Target, the tyrosine recombinase XerC from Weissella (possibly a single domain of it): MFDYIERFLDYLKVERQYSDDTQRAYKSDIYEFVQFLGETNDQDETVDLTAVTALDVRVFLSHLYERGDSTRTIARKVSSLRSFYEFLERNDAIDHNPFEGVQLKKRGNICHAIL

Starting design, a 126-residue nanobody: EVQLVESGGGLVQPGGSLRLSCAASGRSLNRYLMAWFRQAPGQEREFVAGIEWRRGTRLYADSVRGRFTNSRDNSKNTLYLQMNSLRAEDTAVYYCAAILLRVGRGDDPEDNVDYWGQGTLVTVSS

Modelled complex:
Amino acid sequence: MFDYIERFLDYLKVERQYSDDTQRAYKSDIYEFVQFLGETNDQDETVDLTAVTALDVRVFLSHLYERGDSTRTIARKVSSLRSFYEFLERNDAIDHNPFEGVQLKKRGNICHAIL
Amino acid sequence: EVQLVESGGGLVQPGGSLRLSCAASGRSLNRYLMAWFRQAPGQEREFVAGIEWRRGTRLYADSVRGRFTNSRDNSKNTLYLQMNSLRAEDTAVYYCAAILLRVGRGDDPEDNVDYWGQGTLVTVSS
Repeated sequence: MFDYIERFLDYLKVERQYSDDTQRAYKSDIYEFVQFLGETNDQDETVDLTAVTALDVRVFLSHLYERGDSTRTIARKVSSLRSFYEFLERNDAIDHNPFEGVQLKKRGNICHAIL
Repeated sequence: EVQLVESGGGLVQPGGSLRLSCAASGRSLNRYLMAWFRQAPGQEREFVAGIEWRRGTRLYADSVRGRFTNSRDNSKNTLYLQMNSLRAEDTAVYYCAAILLRVGRGDDPEDNVDYWGQGTLVTVSS
């Protein structure tokens, strides 16, 4: 798990040449998602980022919405996590990016994941 | 094993309200998204609403958002669906379902269902 995250951060640094601040933002978003997934696991289970489905993603996005994250913040986090999963897909860690099909709709100031 | 028993279906006029219940038994629901699906005649079964049991995080299909509210009672191990402002297109058999999260199945919610209830009929008609 941390191996994939560190490889992605190296990719951002070396190949994309992103700033340290941008790298920290991506890392922060990924770790938030990992922590979210781990809070629903039994105490002795580890989080497997490659077993995540679009449904897991929709639960996470609804959690952010209920917590009060802005539409802009949720969209930015989706963008970060989609990039991470694109990296995993390109490196054959997964067959399908669970963030690929996610659409966010605005209703006033509120973002909702669409099923 | 989880057993799911729906109740509360019936006949209601457009604009009316109904409350569905789903009593669950057999094991802890903490790993599950507890959900409502519906199937109208001649149509595929579709996701309506869900609650991630441990946190209470709620999901809704766009077609019902603002009209339907799902909720739970942990002490009774029971899932509810409050349906308001009902329309003719809400007519369907409504199913309770238990969806196991983070197991790497397909991306359609129905593909991840471990347990189904038997269904309860809701008819919205003048």

The site centred on a helical face of the target carrying L55, D56, R58, V59, S62 and H63, flanked by F36, L37 and a loop containing E39, T40, N41 and E45. The nanobody's CDR2 reached across F36, V59 and S62, while CDR1 and CDR3 met at the target's L55. Residues are numbered sequentially along each chain, not by an antibody scheme. All structures and binding outcomes here were computed, and none was measured. Each round made substitutions in the parent, the best design up to that point, and was compared with it.

Round 1, L59I, left predicted affinity about the same, and the parent stayed. In CDR2, leucine and isoleucine both packed against the target's R58 and V59, as might be expected of two similarly sized hydrophobic side chains. The framework's F47 lost its contact with target L115 at no evident cost.

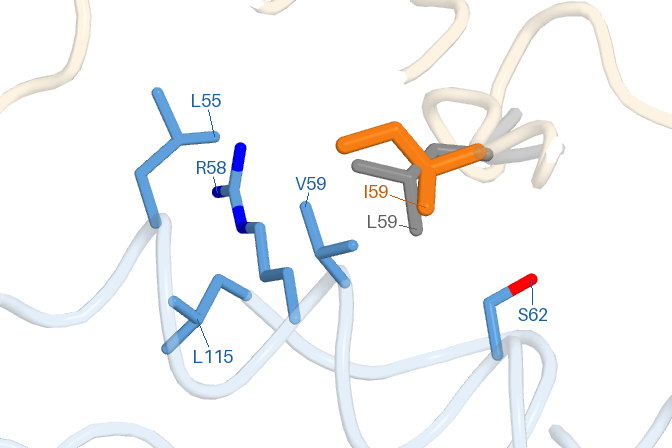
L59I near target L55, R58, V59, S62 and L115, with the old side chain in gray, the new one in orange and target residues in blue. Here and below, any dashes link polar atoms that lie close in one sampled model; the text goes by what most predictions agree on, which may be fewer bonds.

Round 2, G104N, was also neutral in silico and was not kept. The CDR3 glycine had made a backbone-to-backbone hydrogen bond with target A51, whereas asparagine rested against target T53. Binder D107 let go of target A54 and H96, and F47 of L115, which suggests that these contacts were replaceable.

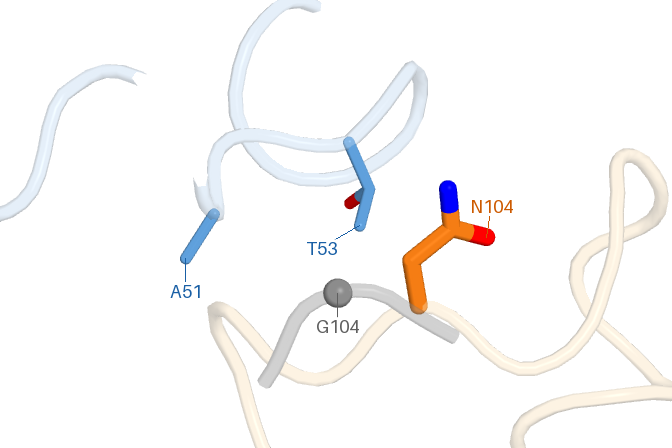
G104N beside target A51 and T53.

Round 3, L33Y, was predicted to weaken binding greatly. The CDR1 leucine had packed against target L55, and with tyrosine no reliable complex could be modelled. A rigid ring with a polar tip may not fit this leucine-to-leucine contact.

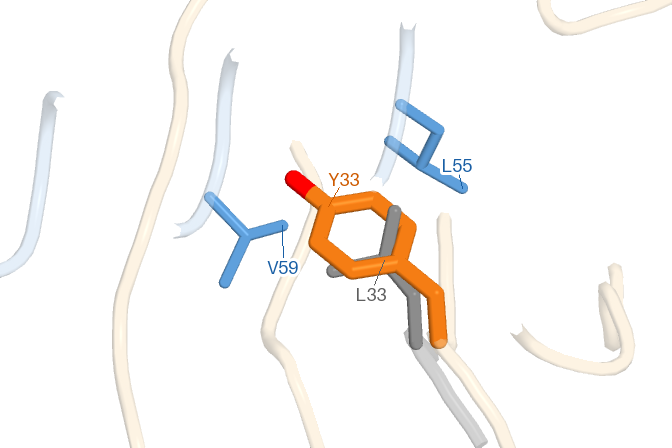
L33Y with target L55 and V59.

Round 4, L59D, brought a large predicted loss, again without a dependable pose. Aspartate might seem a natural partner for the target's R58, but the leucine had also covered target V59. Placing a short, charged side chain against that nonpolar surface probably cost more than any salt bridge could repay.

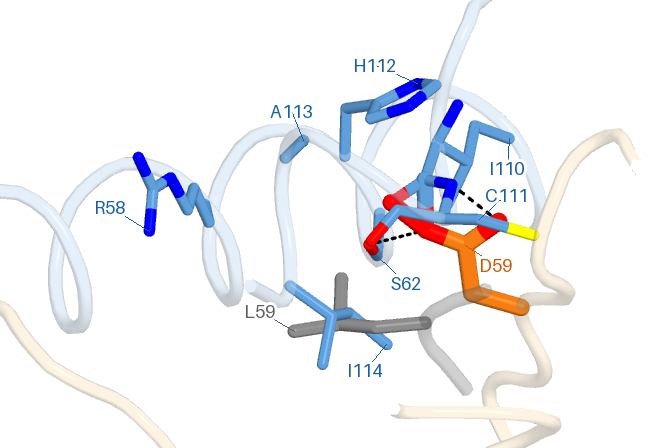
L59D with target R58, S62 and the stretch from I110 to I114.

In round 5, E52D+T57I+L101R sharply decreased predicted affinity. In CDR2, D52 still packed on target V59, and I57 added F36 to the threonine's contacts with target V59, S62 and H63. In CDR3, position 101 exchanged packing on target L55 for a salt bridge with D56. Meanwhile, binder R102 and G104 lost their backbone hydrogen bonds to target D56 and A51. The new arginine may have disturbed its loop, but the three substitutions could not be judged separately here.

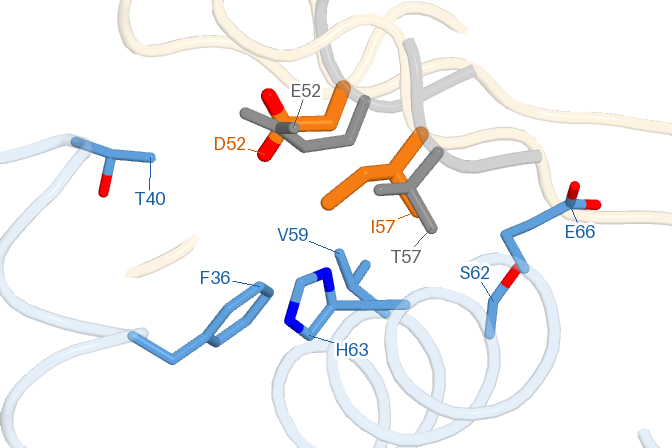
T57I and E52D among target F36, T40, V59, S62, H63 and E66.

Round 6, L59W+I99N+L101R, underperformed badly in silico and gave no trustworthy pose. It put a bulky ring where leucine had met the target's R58 and V59, and made polar two CDR3 residues that had packed on target L55. Either crowding or the loss of hydrophobic cover could account for the result.

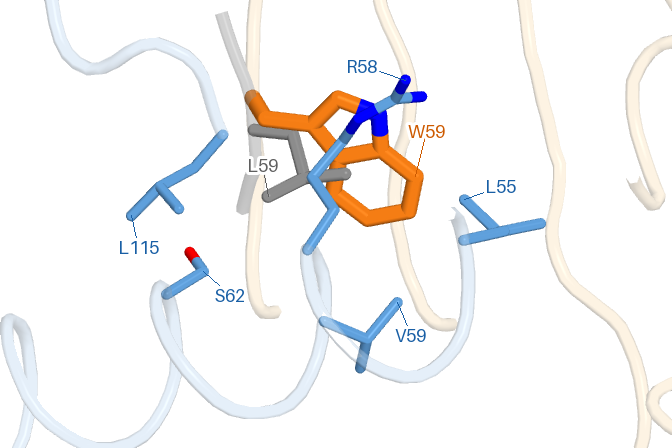
L59W near target L55, R58, V59, S62 and L115.

Round 7, L33I, caused a steep predicted loss, and the binder could not be placed with confidence. Isoleucine matches leucine in size but branches closer to the backbone. Hydrophobicity alone was apparently not enough here, and shape may matter either against target L55 or within the nanobody's own fold.

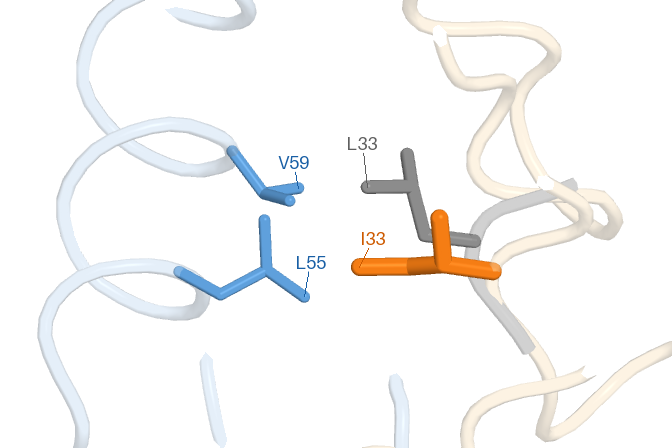
L33I with target L55 and V59.

With P109L in round 8, predicted affinity fell heavily and no credible complex emerged. This CDR3 proline had only grazed target L55, so its contacts do not explain the result. Proline restricts the backbone, and it may have held the loop in a useful conformation.

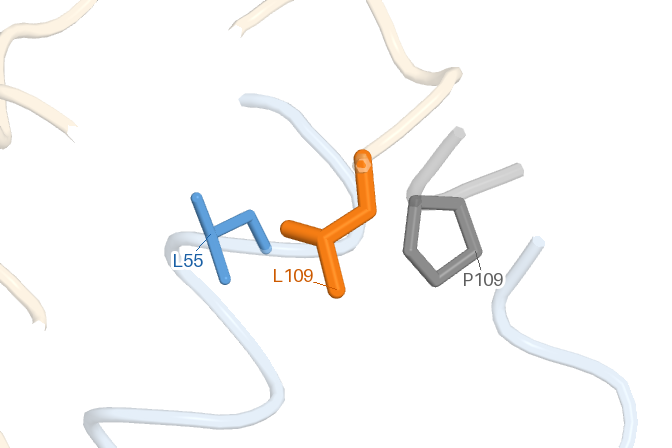
P109L beside target L55.

Round 9, R31Q, was predicted to weaken binding. The CDR1 arginine had formed a salt bridge with target E45, while glutamine merely brushed N41 and D42 on the same loop. Binder T57 also lost its packing on target V59. This acidic loop seems to suit a positive charge better than a neutral amide.

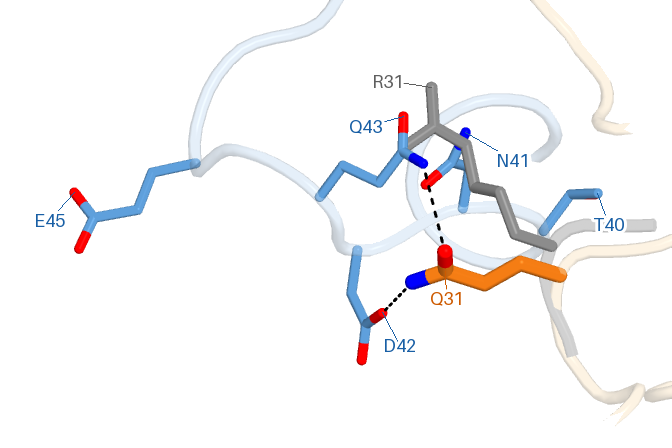
R31Q near target T40, N41, D42, Q43 and E45.

Round 10, T57Q, produced a large predicted loss. Glutamine hydrogen-bonded to target E66 and the backbone of H63, and still packed on H63, but gave up the threonine's contacts with V59 and S62. Two CDR2 hydrogen bonds also disappeared, from binder R55 to the backbone of target F36 and from the backbone of binder R58 to target E66. The new polar contacts apparently did not compensate. After this round the starting design was still the parent.

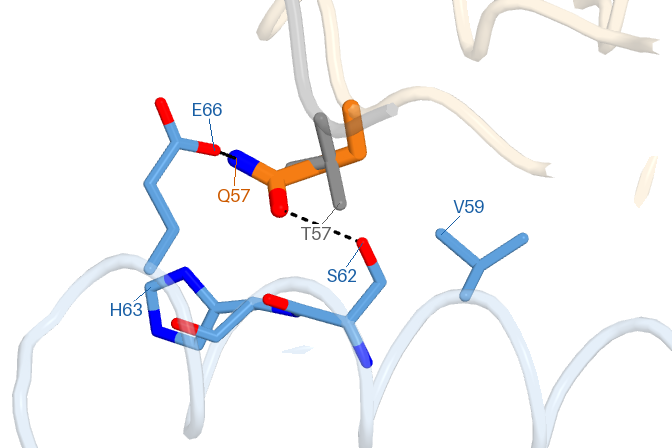
T57Q with target V59, S62, H63 and E66.

In round 11, L59I+V103F+G104R increased predicted affinity and became the parent. I59 kept the packing on the target's R58 and V59. In CDR3, F103 lightly touched target A51, T53 and D56, where valine had only skimmed A51. R104 replaced the glycine's backbone hydrogen bond with packing on target A51 and T53 and a salt bridge to D95. Binder L101 came off target L55, and D107 off A54 and H96. Since L59I alone had been neutral, the gain probably involved the CDR3 pair, though neither member was isolated.

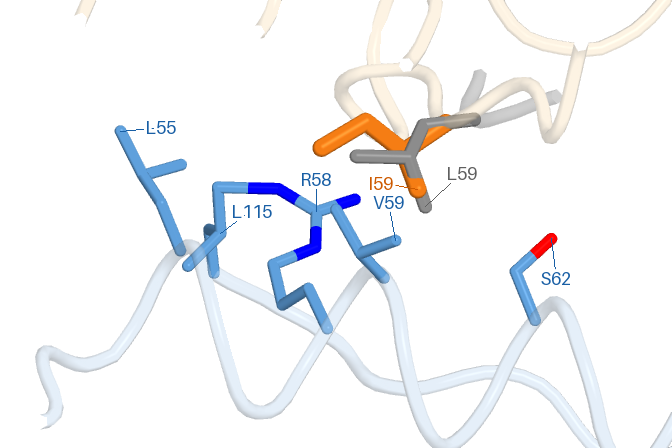
L59I near target L55, R58, V59, S62 and L115.

Round 12, T57I, gave a further predicted gain and was carried forward. Isoleucine kept target V59 and S62, released H63 and reached F36, while binder R54 lost its packing on target T40. Exchanging a hydroxyl for more hydrocarbon plausibly suited the nonpolar patch formed by F36 and V59, which also fits glutamine's poor showing. The loss in round 5 therefore more likely came from the accompanying substitutions, although the parent differed.

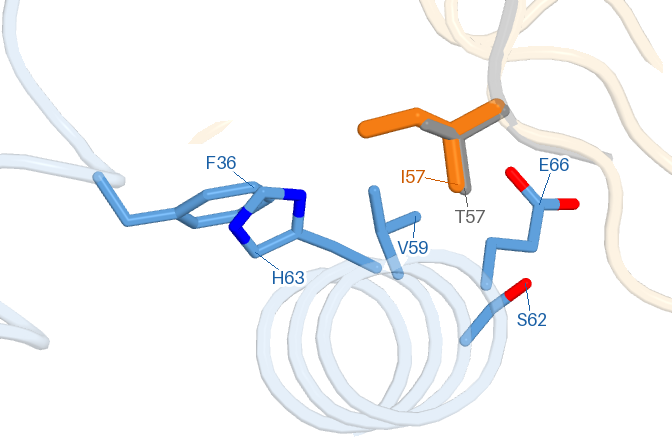
T57I among target F36, V59, S62, H63 and E66.

Round 13, L33W, fell far below the parent in silico. Tryptophan packed on target V59 as well as L55, and binder I59 and L101 gained contacts with target S62 and L55, respectively. However, the backbones of binder R58 and Y60 lost their hydrogen bonds to target S62 and R58. The ring may have displaced that stretch of the binder. Together with tyrosine and isoleucine, it pointed to a position that needs leucine's particular shape.

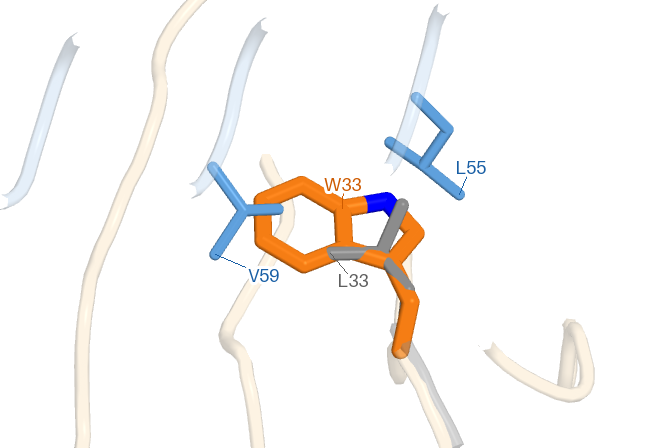
L33W with target L55 and V59.

Round 14, R104W, decreased predicted affinity. The pose shifted, and position 104 left target A51, T53 and D95 to pack on T40 and N41. Binder F47, R54 and F103 gained packing on the target's R58, T40 and L37, respectively, but R102 lost both its contact with target L37 and its backbone hydrogen bond to D56. The added packing apparently did not offset what was lost.

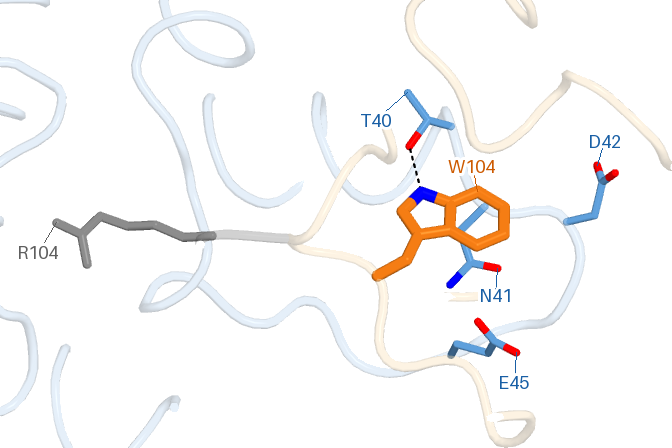
R104W near target T40, N41, D42 and E45, with the old binder laid onto the new pose.

Round 15, R104L, was predicted to strengthen binding and became the parent. It too gave up the salt bridge to target D95 and shifted the pose, with leucine only brushing target L37, E45 and T46. Binder F103 now packed on target L37 and formed a backbone-to-backbone hydrogen bond with D48, and binder R54 bonded to the backbone of L37. Binder F47, I57 and I99 lost packing on target L115, S62 and L55, respectively. Leucine's own contacts do not explain the gain. It may instead have let its neighbours settle into hydrogen bonds that tryptophan had not brought.

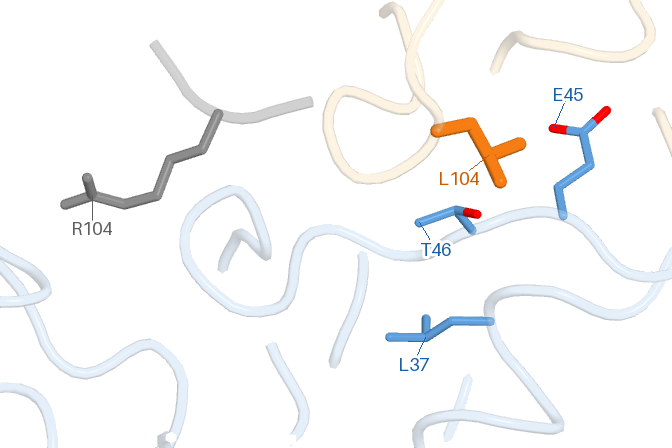
R104L near target L37, E45 and T46, with the old binder laid onto the new pose.

The best design overall was this one, carrying T57I+L59I+V103F+G104L. It far outperformed the start in silico, and its interface was modelled with confidence.

Final design: EVQLVESGGGLVQPGGSLRLSCAASGRSLNRYLMAWFRQAPGQEREFVAGIEWRRGIRIYADSVRGRFTNSRDNSKNTLYLQMNSLRAEDTAVYYCAAILLRFLRGDDPEDNVDYWGQGTLVTVSS

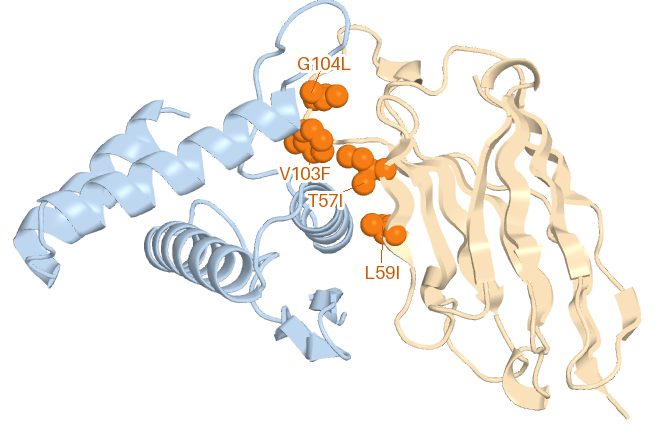
The whole final complex, with the target in pale blue, the binder in pale orange and the side chains that differ from the start as orange spheres.

The predictions favor a binder that covers the target's nonpolar surface with closely fitting side chains: leucine at 33 against L55, isoleucine at 57 against F36 and V59, and leucine or isoleucine at 59 against the target's R58 and V59. In CDR3, they favor keeping P109 and placing leucine at 104 beside F103, which in the final model packed on target L37, V47 and D56 and bonded to the backbone of D48, though V103F was never tested alone.

Around this core, the predictions favor arginine at 31 for the salt bridge with target E45. The final model also had binder R54 and R55 bonding to the target backbone at L37, E39 and F36, and the backbone of binder R58 bonding to S62. Framework F47, D62 and R65 engaged target L55, R107 and H112, respectively, but none of these six positions was varied. The predictions argue against aromatic or β-branched residues at 33, glutamine at 57, aspartate at 59 and tryptophan at 104, and they suggest caution wherever a new side-chain contact costs a backbone hydrogen bond in CDR2.